A protein surface that mixes exposed aromatic and aliphatic side chains with charged and polar ones poses a double problem: a binder must cover the greasy parts without stranding polar groups away from water. The target here, an HPt domain-containing protein from Polaribacter, presents such a surface on its helices, and the binder is a nanobody. Every structure and outcome described here is computed rather than measured.

Target sequence: MQIENILTSEVVDLTSLKSFFSSDKDSLIQLVTVYLSDTKPRLALLKKSMDNVNYEEVRSICHFLKSSLGLMGVSCLEEITSLEKRAQNLDPEPIINERLQPITKVLDESIVEYQRILDQLQAL

Starting nanobody: EVQLVESGGGLVQAGGSLRLSCAASGSINDDDFVGWYRQAPGKQRVVVASIFGGYLEIYSNSVKGRFTISRDNAKNTVYLQMNSLKPEDTAVYYCWLIHAYREDYWGQGTQVTVSS

Backbone model:
């Protein structure tokens, strides 16, 4: 299976990865591996904040994820940017929780999709 | 919105070194994805070095150990230090930048020619 066929998804927008890395399996593996290793533990922390909001942690995670979500085509960039501002402003906990729900769902879905992509890249 | 200008290319003998610079007309954020790619005549563009998320340096296997990417956000500049140059490194080198909102920017390129 060629890289171009592996870089297909209904969950994440692979345009940037195709444009810059379509001929470089090893760099793609590195990027996806780092995305997964960076995002999984941070997603766990965001989910924990839904029980008892840690404002600085939510703000910091949102700030960190913004650049990787853009490159990796994960469709919650606007929501992450808004949540960062709301956490910095100490918005009420119900507002933070409401915004966390769709973000954590999108991040969960992206992790599943990128794990599939990684497995296929590594089998080449 | 942002313009990128590469410089530092030229003719160099195999085994030599060059340092490329990429000046940005606007601010480079700490979390921007920045990098260098090259294109030789008749060949596809390939990324040779990039900084992901402001901290992770990623190099292609062909340049790993020989090239070093860095940036100075105070000067809005990205660098590529190229050591132990080989004739196969001959190409036009471009810097590129992706902001968190997926706005891609490319420079006009700088020629690097490595003679044997």
């Amino acid at each position: 299976m060629q890289i171009e066929n592996i870089l297909t998804s209904e969950v994440v927008d692979l345009t940037s990865l195709k444009s810059f890395f379509s001929s470089d399996k090893d760099s793609l593996i590195q990027l996806v591996t780092v995305y997964l290793s960076d995002t999984k533990p941070r997603l766990a922390l965001l989910k924990k904040s839904m029980d008892n909001v840690n404002y600085e942690e939510v703000r910091s995670i949102c700030h960190f994820l913004k650049s990787s979500l853009g490159l990796m085509g994960v469709s919650c960039l606007e929501e992450i940017t808004s949540l960062e501002k709301r956490a910095q402003n100490l918005d009420p906990e119900p507002i933070i929780n409401e915004r966390l729900q769709p973000i954590t769902k999108v991040l969960d879905e992206s992790i599943v999709e990128y794990q599939r992509i990684l497995d296929q890249l590594q089998a080449l | 919105e942002v313009q990128l200008v590469e410089s530092g290319g030229g003719l160099v003998q195999a085994g030599g070194s060059l340092r490329l610079s990429c000046a940005a007309s606007g601010s480079i954020n700490d979390d921007d994805f920045v990098g260098w790619y090259r294109q030789a005549p008749g060949k596809q563009r390939v990324v040779v070095a990039s900084i992901f998320g402001g901290y992770l340096e990623i190099y292609s296997n062909s340049v790993k150990g020989r090239f070093t990417i860095s940036r100075d956000n105070a000067k809005n500049t990205v660098y590529l230090q190229m050591n132990s140059l080989k004739p196969e490194d001959t190409a036009v080198y471009y810097c590129w930048l992706i902001h968190a909102y997926r706005e891609d920017y490319w420079g006009q390129g700088t020629q690097v020619t490595v003679s044997s």

Numbering runs sequentially along each chain, not by an antibody convention. In the starting model, the binder's framework residues Tyr37, Val47 and Trp106 gather around target Phe20, CDR2 covers target Leu31 and Val34, and CDR3 reaches target Asp13 and Lys66. Each candidate is compared with the parent sequence, the best design up to that point.

The first candidate changes Phe52 to Leu, Gly53 to Val, Tyr55 to Gly and Leu56 to Thr, all in CDR2, and the calculation is indifferent. Leu52 keeps target Leu31 and Val34 but gives up Ser68 and Leu71, and Gly55 forfeits a hydrogen bond to target Asp38. Val53 gains packing on target Phe64 and Ser67, so gains and losses may cancel. The parent stands.

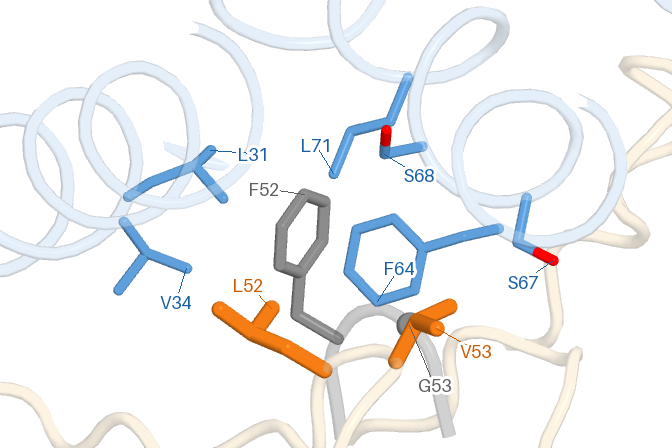
Phe52 to Leu and Gly53 to Val near target Leu31, Val34 and Phe64, with old side chains gray, new ones orange and target residues blue. The close-ups each come from a single predicted structure, whose polar contacts are dashed; a bond that most other predictions lack is treated as absent in the text.

Trp96 to Gln, at the base of CDR3, is disfavored by the calculation and dropped. The indole lies against target Phe20, and with glutamine no reliable complex emerges. A flexible amide is probably a poor substitute for that broad nonpolar face.

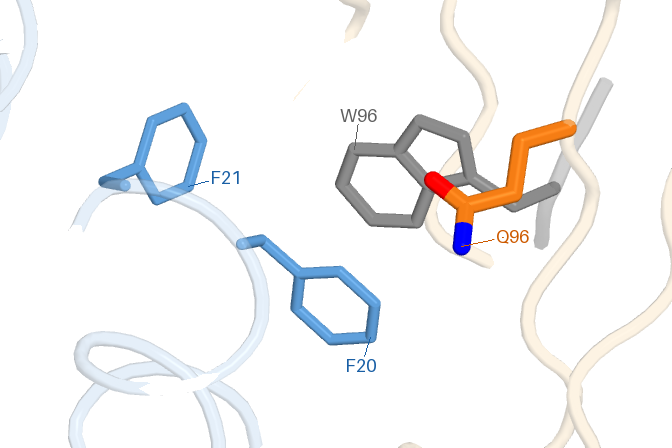
Trp96 to Gln beside target Phe20 and Phe21.

Leu56 to Thr, now alone, is favored and enters the parent sequence. Both side chains rest on target Val34, but around the smaller one the fit shifts: binder Phe52 reaches target Tyr35, Ile58 reaches Gln30 and Trp96 reaches Phe21, which binder Phe33 leaves. The benefit may lie in this resettling.

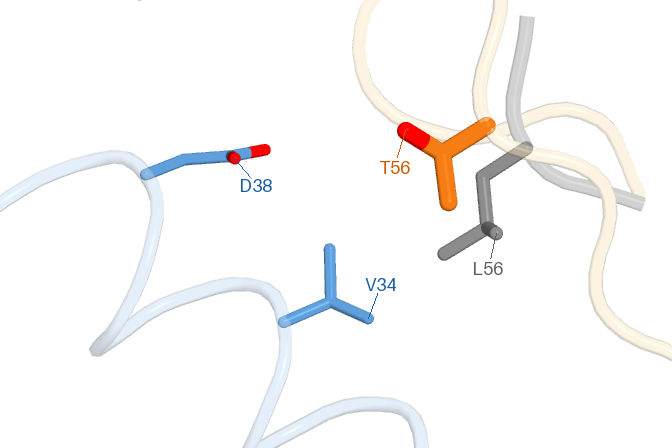
Leu56 to Thr near target Val34 and Asp38.

The calculation disfavors Glu57 to Ser in CDR2, so the parent is kept. Glutamate only grazes target Gln30 and serine makes no lasting contact, a difference too small to explain the result.

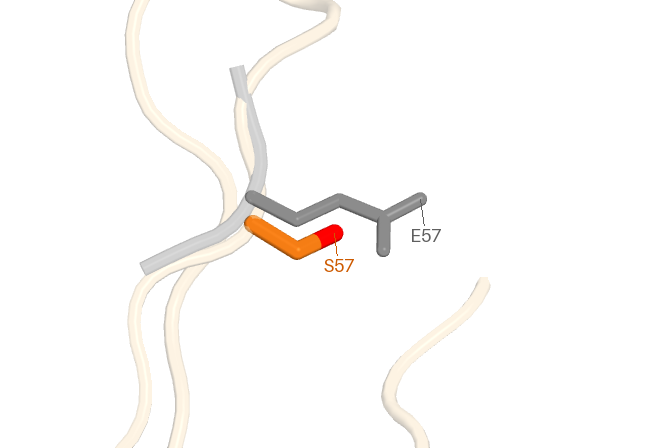
Glu57 to Ser, with no target residue close enough to be drawn.

A candidate combining Phe33 to Tyr, Gly54 to Asn, Tyr55 to Lys and Ala100 to Ser is strongly disfavored and discarded. In the parent, Phe33 meets target Leu71, Tyr55 meets Phe64 and Ala100 meets Lys66. Added polarity may disturb this packing, but the candidate has no dependable model and no edit can be singled out.

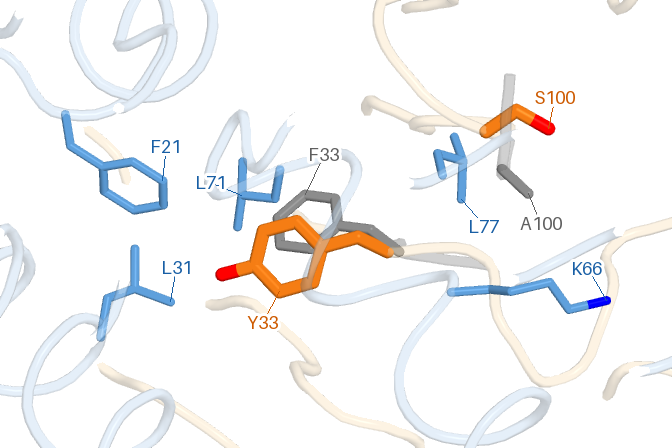
Phe33 to Tyr and Ala100 to Ser near target Phe21, Lys66 and Leu71.

Asp31 to Leu, Tyr55 to Arg, Trp96 to Glu and Arg102 to Thr are together strongly disfavored, leaving the parent unchanged. The edits remove salt bridges from Asp31 to target Lys66 and from Arg102 to target Asp13, and put charges where rings covered target Phe20, Phe21 and Phe64. Any of these could explain why no credible complex results.

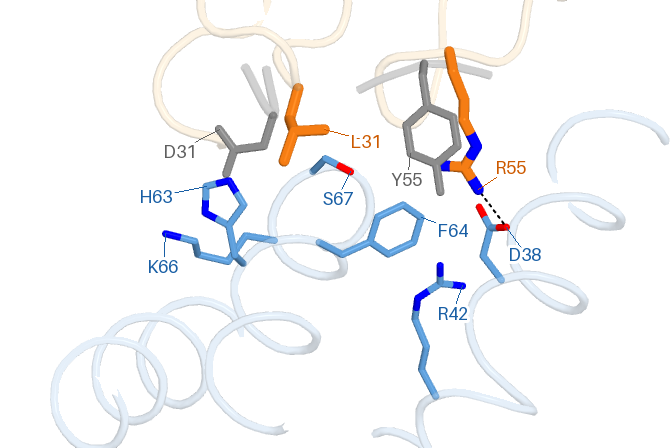
Asp31 to Leu and Tyr55 to Arg near target Asp38, Phe64 and Lys66.

The set Asp30 to Asn, Asp31 to Pro and Phe52 to Arg is heavily disfavored and set aside. The binder's placement becomes uncertain. Proline may distort the CDR1 backbone that bonds to target Ser67, while arginine brings a charge to the pocket lined by target Leu31, Val34, Leu71 and Met72.

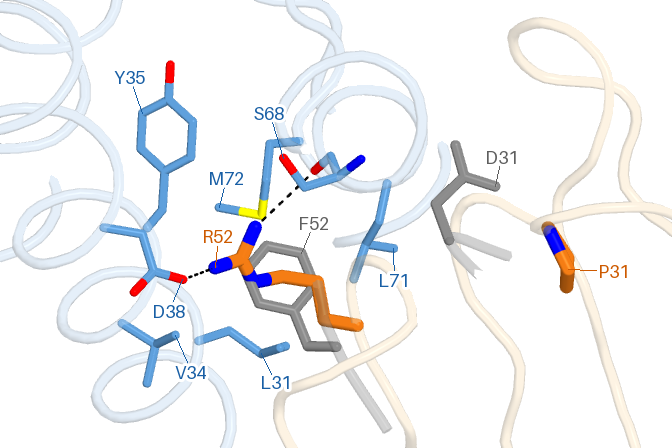
Phe52 to Arg and Asp31 to Pro, with target Leu31, Val34, Leu71 and Met72.

With Phe52 to Leu, Gly53 to Arg and Ile58 to Leu, the candidate is strongly disfavored and not retained. No trustworthy arrangement is found. Leu52 is tolerated in the first candidate, so suspicion falls more on the bulky Arg53 beside target Phe64 and Ser67, or on altered branching at binder position 58 against target Leu31.

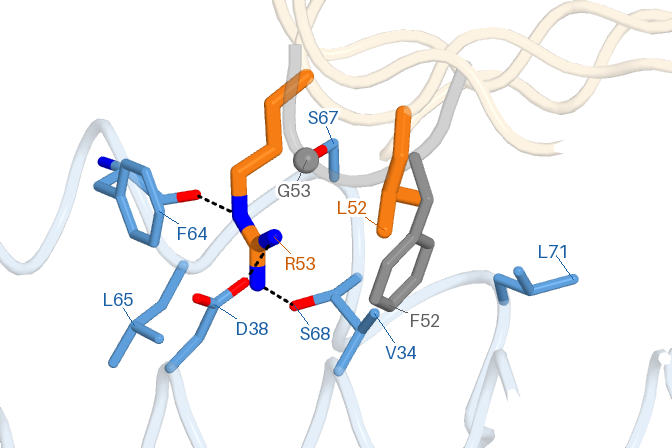
Phe52 to Leu and Gly53 to Arg near target Val34, Phe64 and Ser67.

Phe33 to Ile, alone in CDR1, is strongly disfavored by the calculation, and the parent stays. The ring packs on target Leu71, whereas the isoleucine variant cannot be placed with confidence. In these surroundings, the smaller side chain may leave a gap.

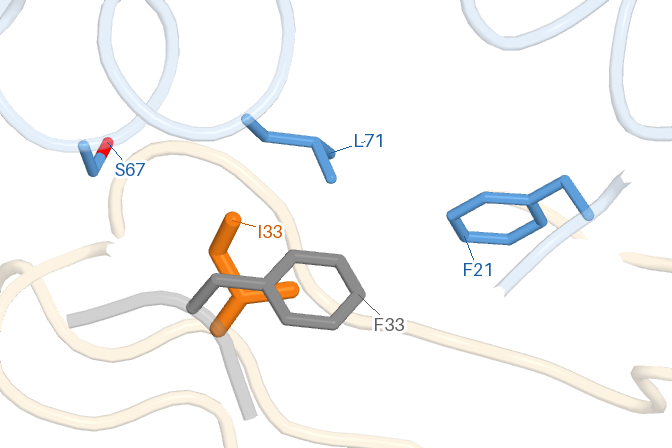
Phe33 to Ile beside target Phe21, Ser67 and Leu71.

Phe33 to Ile together with Gly53 to Thr and Ile98 to Phe is favored, and all three are carried forward. Ile33 packs on target Ser67 and Leu71, and Thr53 on Phe64. In CDR3, where Ile98 only brushed target Leu71, Phe98 covers Phe20, Gly70 and Leu71. The new ring plausibly replaces the bulk lost at binder position 33, although Thr53 may also contribute.

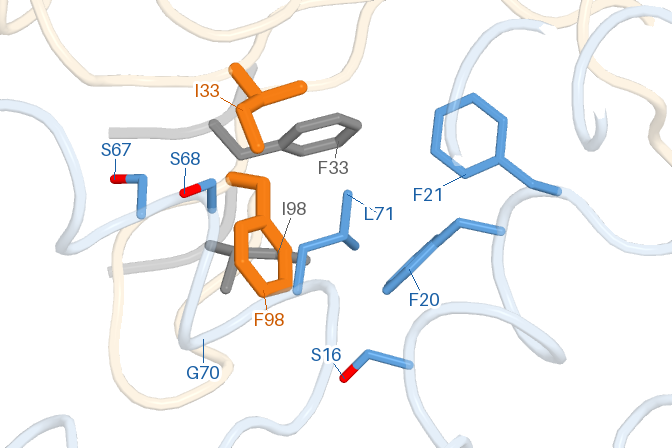
Ile98 to Phe and Phe33 to Ile near target Phe20, Gly70 and Leu71.

The calculation favors Asp31 to Asn, which joins the parent sequence. This CDR1 residue keeps its backbone hydrogen bond to target Ser67, and now also packs on target His63 and bonds to its backbone. An amide can donate a hydrogen bond where a carboxylate cannot, a likely source of the gain.

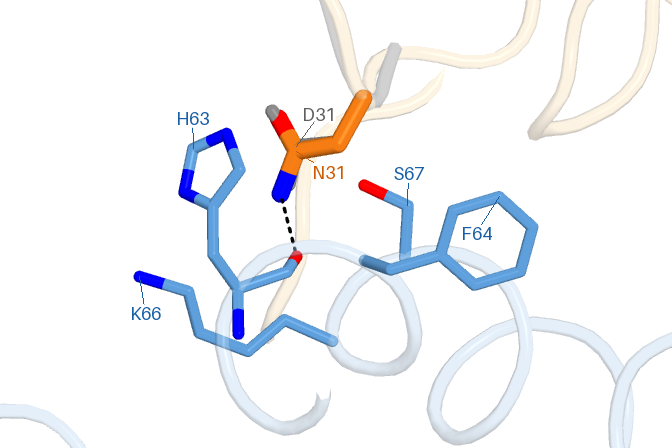
Asp31 to Asn beside target His63, Lys66 and Ser67.

Phe52 to Leu, Glu57 to Lys, His99 to Arg and Asp104 to Gln are favored as a group and adopted. Leu52 retains target Leu31 and Val34 while releasing Ser68, Leu71 and Met72, and binder Ile58 moves from target Ser27 to Phe21. Lys57 and Arg99 remain peripheral, and Gln104 rests on target Phe20 as aspartate did. Less charge beside that ring may help, but the contacts offer no clear explanation.

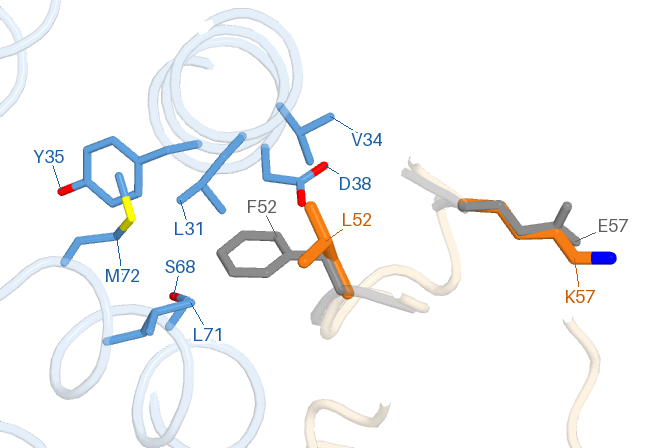
Phe52 to Leu and Glu57 to Lys, with target Leu31, Val34 and Leu71.

Gly54 to Asn in CDR2 is disfavored and left behind. Glycine scarcely meets target Asp38 and Phe64, whereas asparagine packs on both and hydrogen-bonds to Asp38. The added contacts do not account for the outcome; the loop may prefer a backbone shape most accessible to glycine.

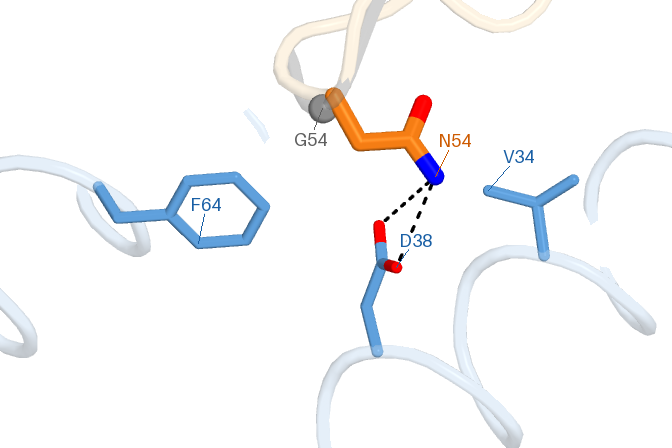
Gly54 to Asn near target Val34, Asp38 and Phe64.

Ser50 to Asp is neither favored nor disfavored, so serine stays. Either CDR2 residue touches target Phe21. Nearby, binder Trp96 trades target Phe21 for Leu71 and binder Tyr37 loses its bond to the Phe20 backbone, with no evident net cost.

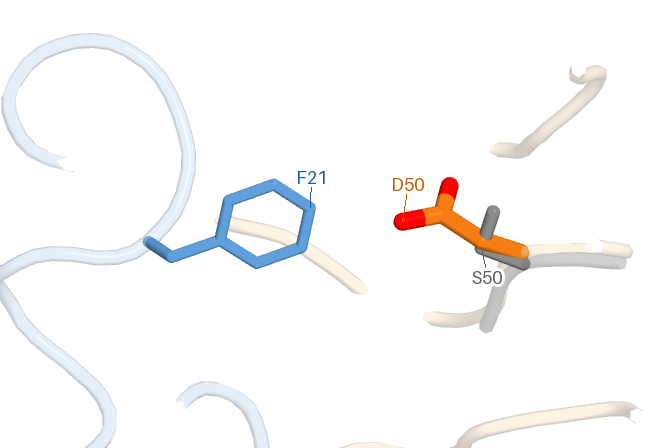
Ser50 to Asp beside target Phe21.

Ala100 to His makes no appreciable difference and is not adopted. Both CDR3 residues pack on target Lys66 and bond through their backbone to target Ser67, so the imidazole seems to add little.

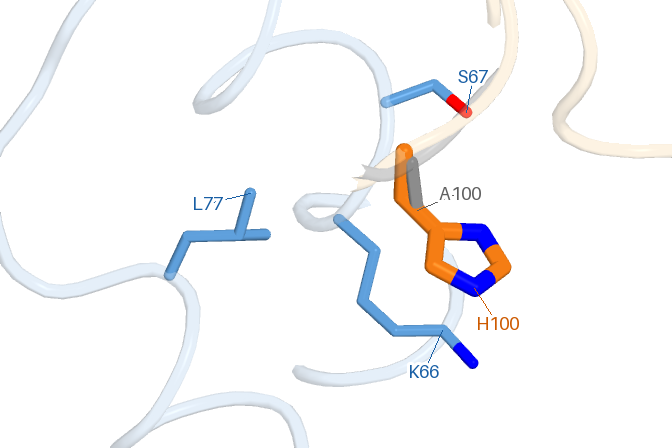
Ala100 to His near target Lys66, Ser67 and Leu77.

The calculation is also indifferent to Thr56 to Ala, and the parent keeps threonine. Alanine still reaches target Val34, suggesting that a small side chain suffices and the hydroxyl is dispensable.

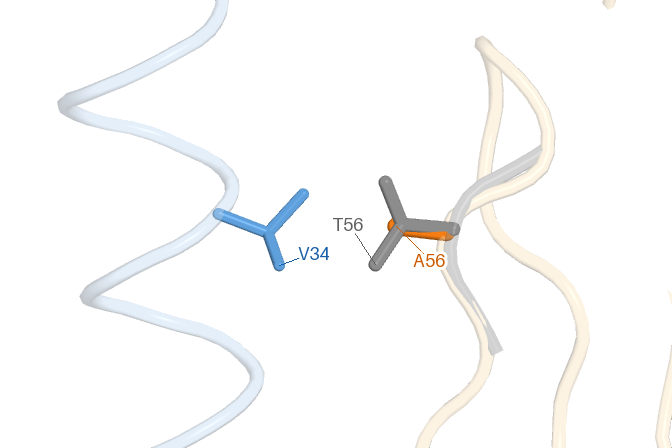
Thr56 to Ala beside target Val34.

Asn31 to Ala, Gly54 to Val, Tyr59 to Gln and Tyr101 to Phe are strongly disfavored in combination and discarded. Ala31 loses the hydrogen bond to the target His63 backbone, and Phe101 the one to target Thr81, despite broader packing. Gln59 preserves a backbone bond to target Gln30, while Val54 finds no stable partner. The lost bonds and the replaced glycine are all plausible causes.

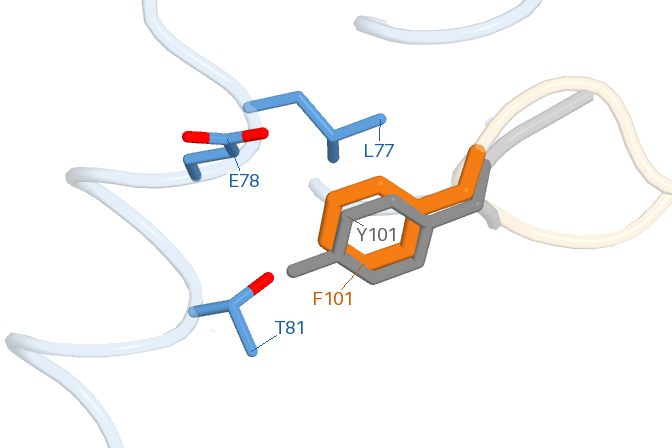
Tyr101 to Phe near target Leu77, Glu78 and Thr81.

Asp32 to Val, Ile33 to Gly and Arg102 to Phe together are strongly disfavored, and the parent holds. Val32 remains marginal, but Gly33 loses the packing on target Leu71. Phe102 touches target Gly73 in place of arginine's salt bridge to Asp13 and bond to the Gly70 backbone. CDR1 also loses its hydrogen bonds to target His63, so the damage appears widely spread.

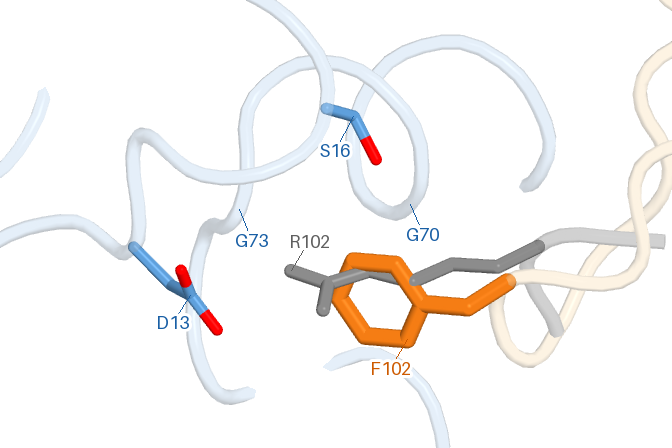
Arg102 to Phe near target Asp13, Gly70 and Gly73.

The best design is therefore the parent sequence carrying Asn31, Ile33, Leu52, Thr53, Thr56, Lys57, Phe98, Arg99 and Gln104. The calculation strongly favors it over the start and models its interface with confidence.

Final nanobody: EVQLVESGGGLVQAGGSLRLSCAASGSINDNDIVGWYRQAPGKQRVVVASILTGYTKIYSNSVKGRFTISRDNAKNTVYLQMNSLKPEDTAVYYCWLFRAYREQYWGQGTQVTVSS

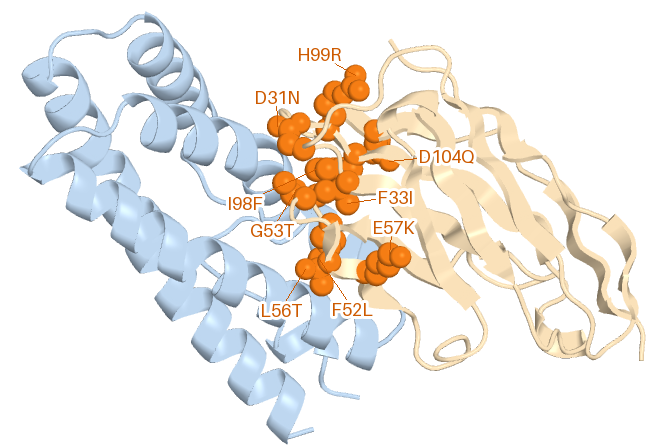
The whole final complex, with the target pale blue, the binder pale orange and side chains that differ from the start as orange spheres.

The predictions favor a binder that covers target Phe20, Phe21 and Leu71 with nonpolar bulk, supplied here by Trp96, Phe98 and Ile33 alongside framework Tyr37, Val47 and Trp106. Over target Leu31 and Val34, they favor a hydrophobic residue at binder position 52 and a small one at 56, with glycine kept at 54. At the rim, the favored design has matched polar groups: Asn31 for the target His63 backbone, Tyr101 for target Thr81 and Arg102 for target Asp13, though only Asn31 is tested alone. The predictions argue against making binder position 96 polar, shrinking position 33 without compensation nearby and, less certainly, placing arginine at 52 or 53.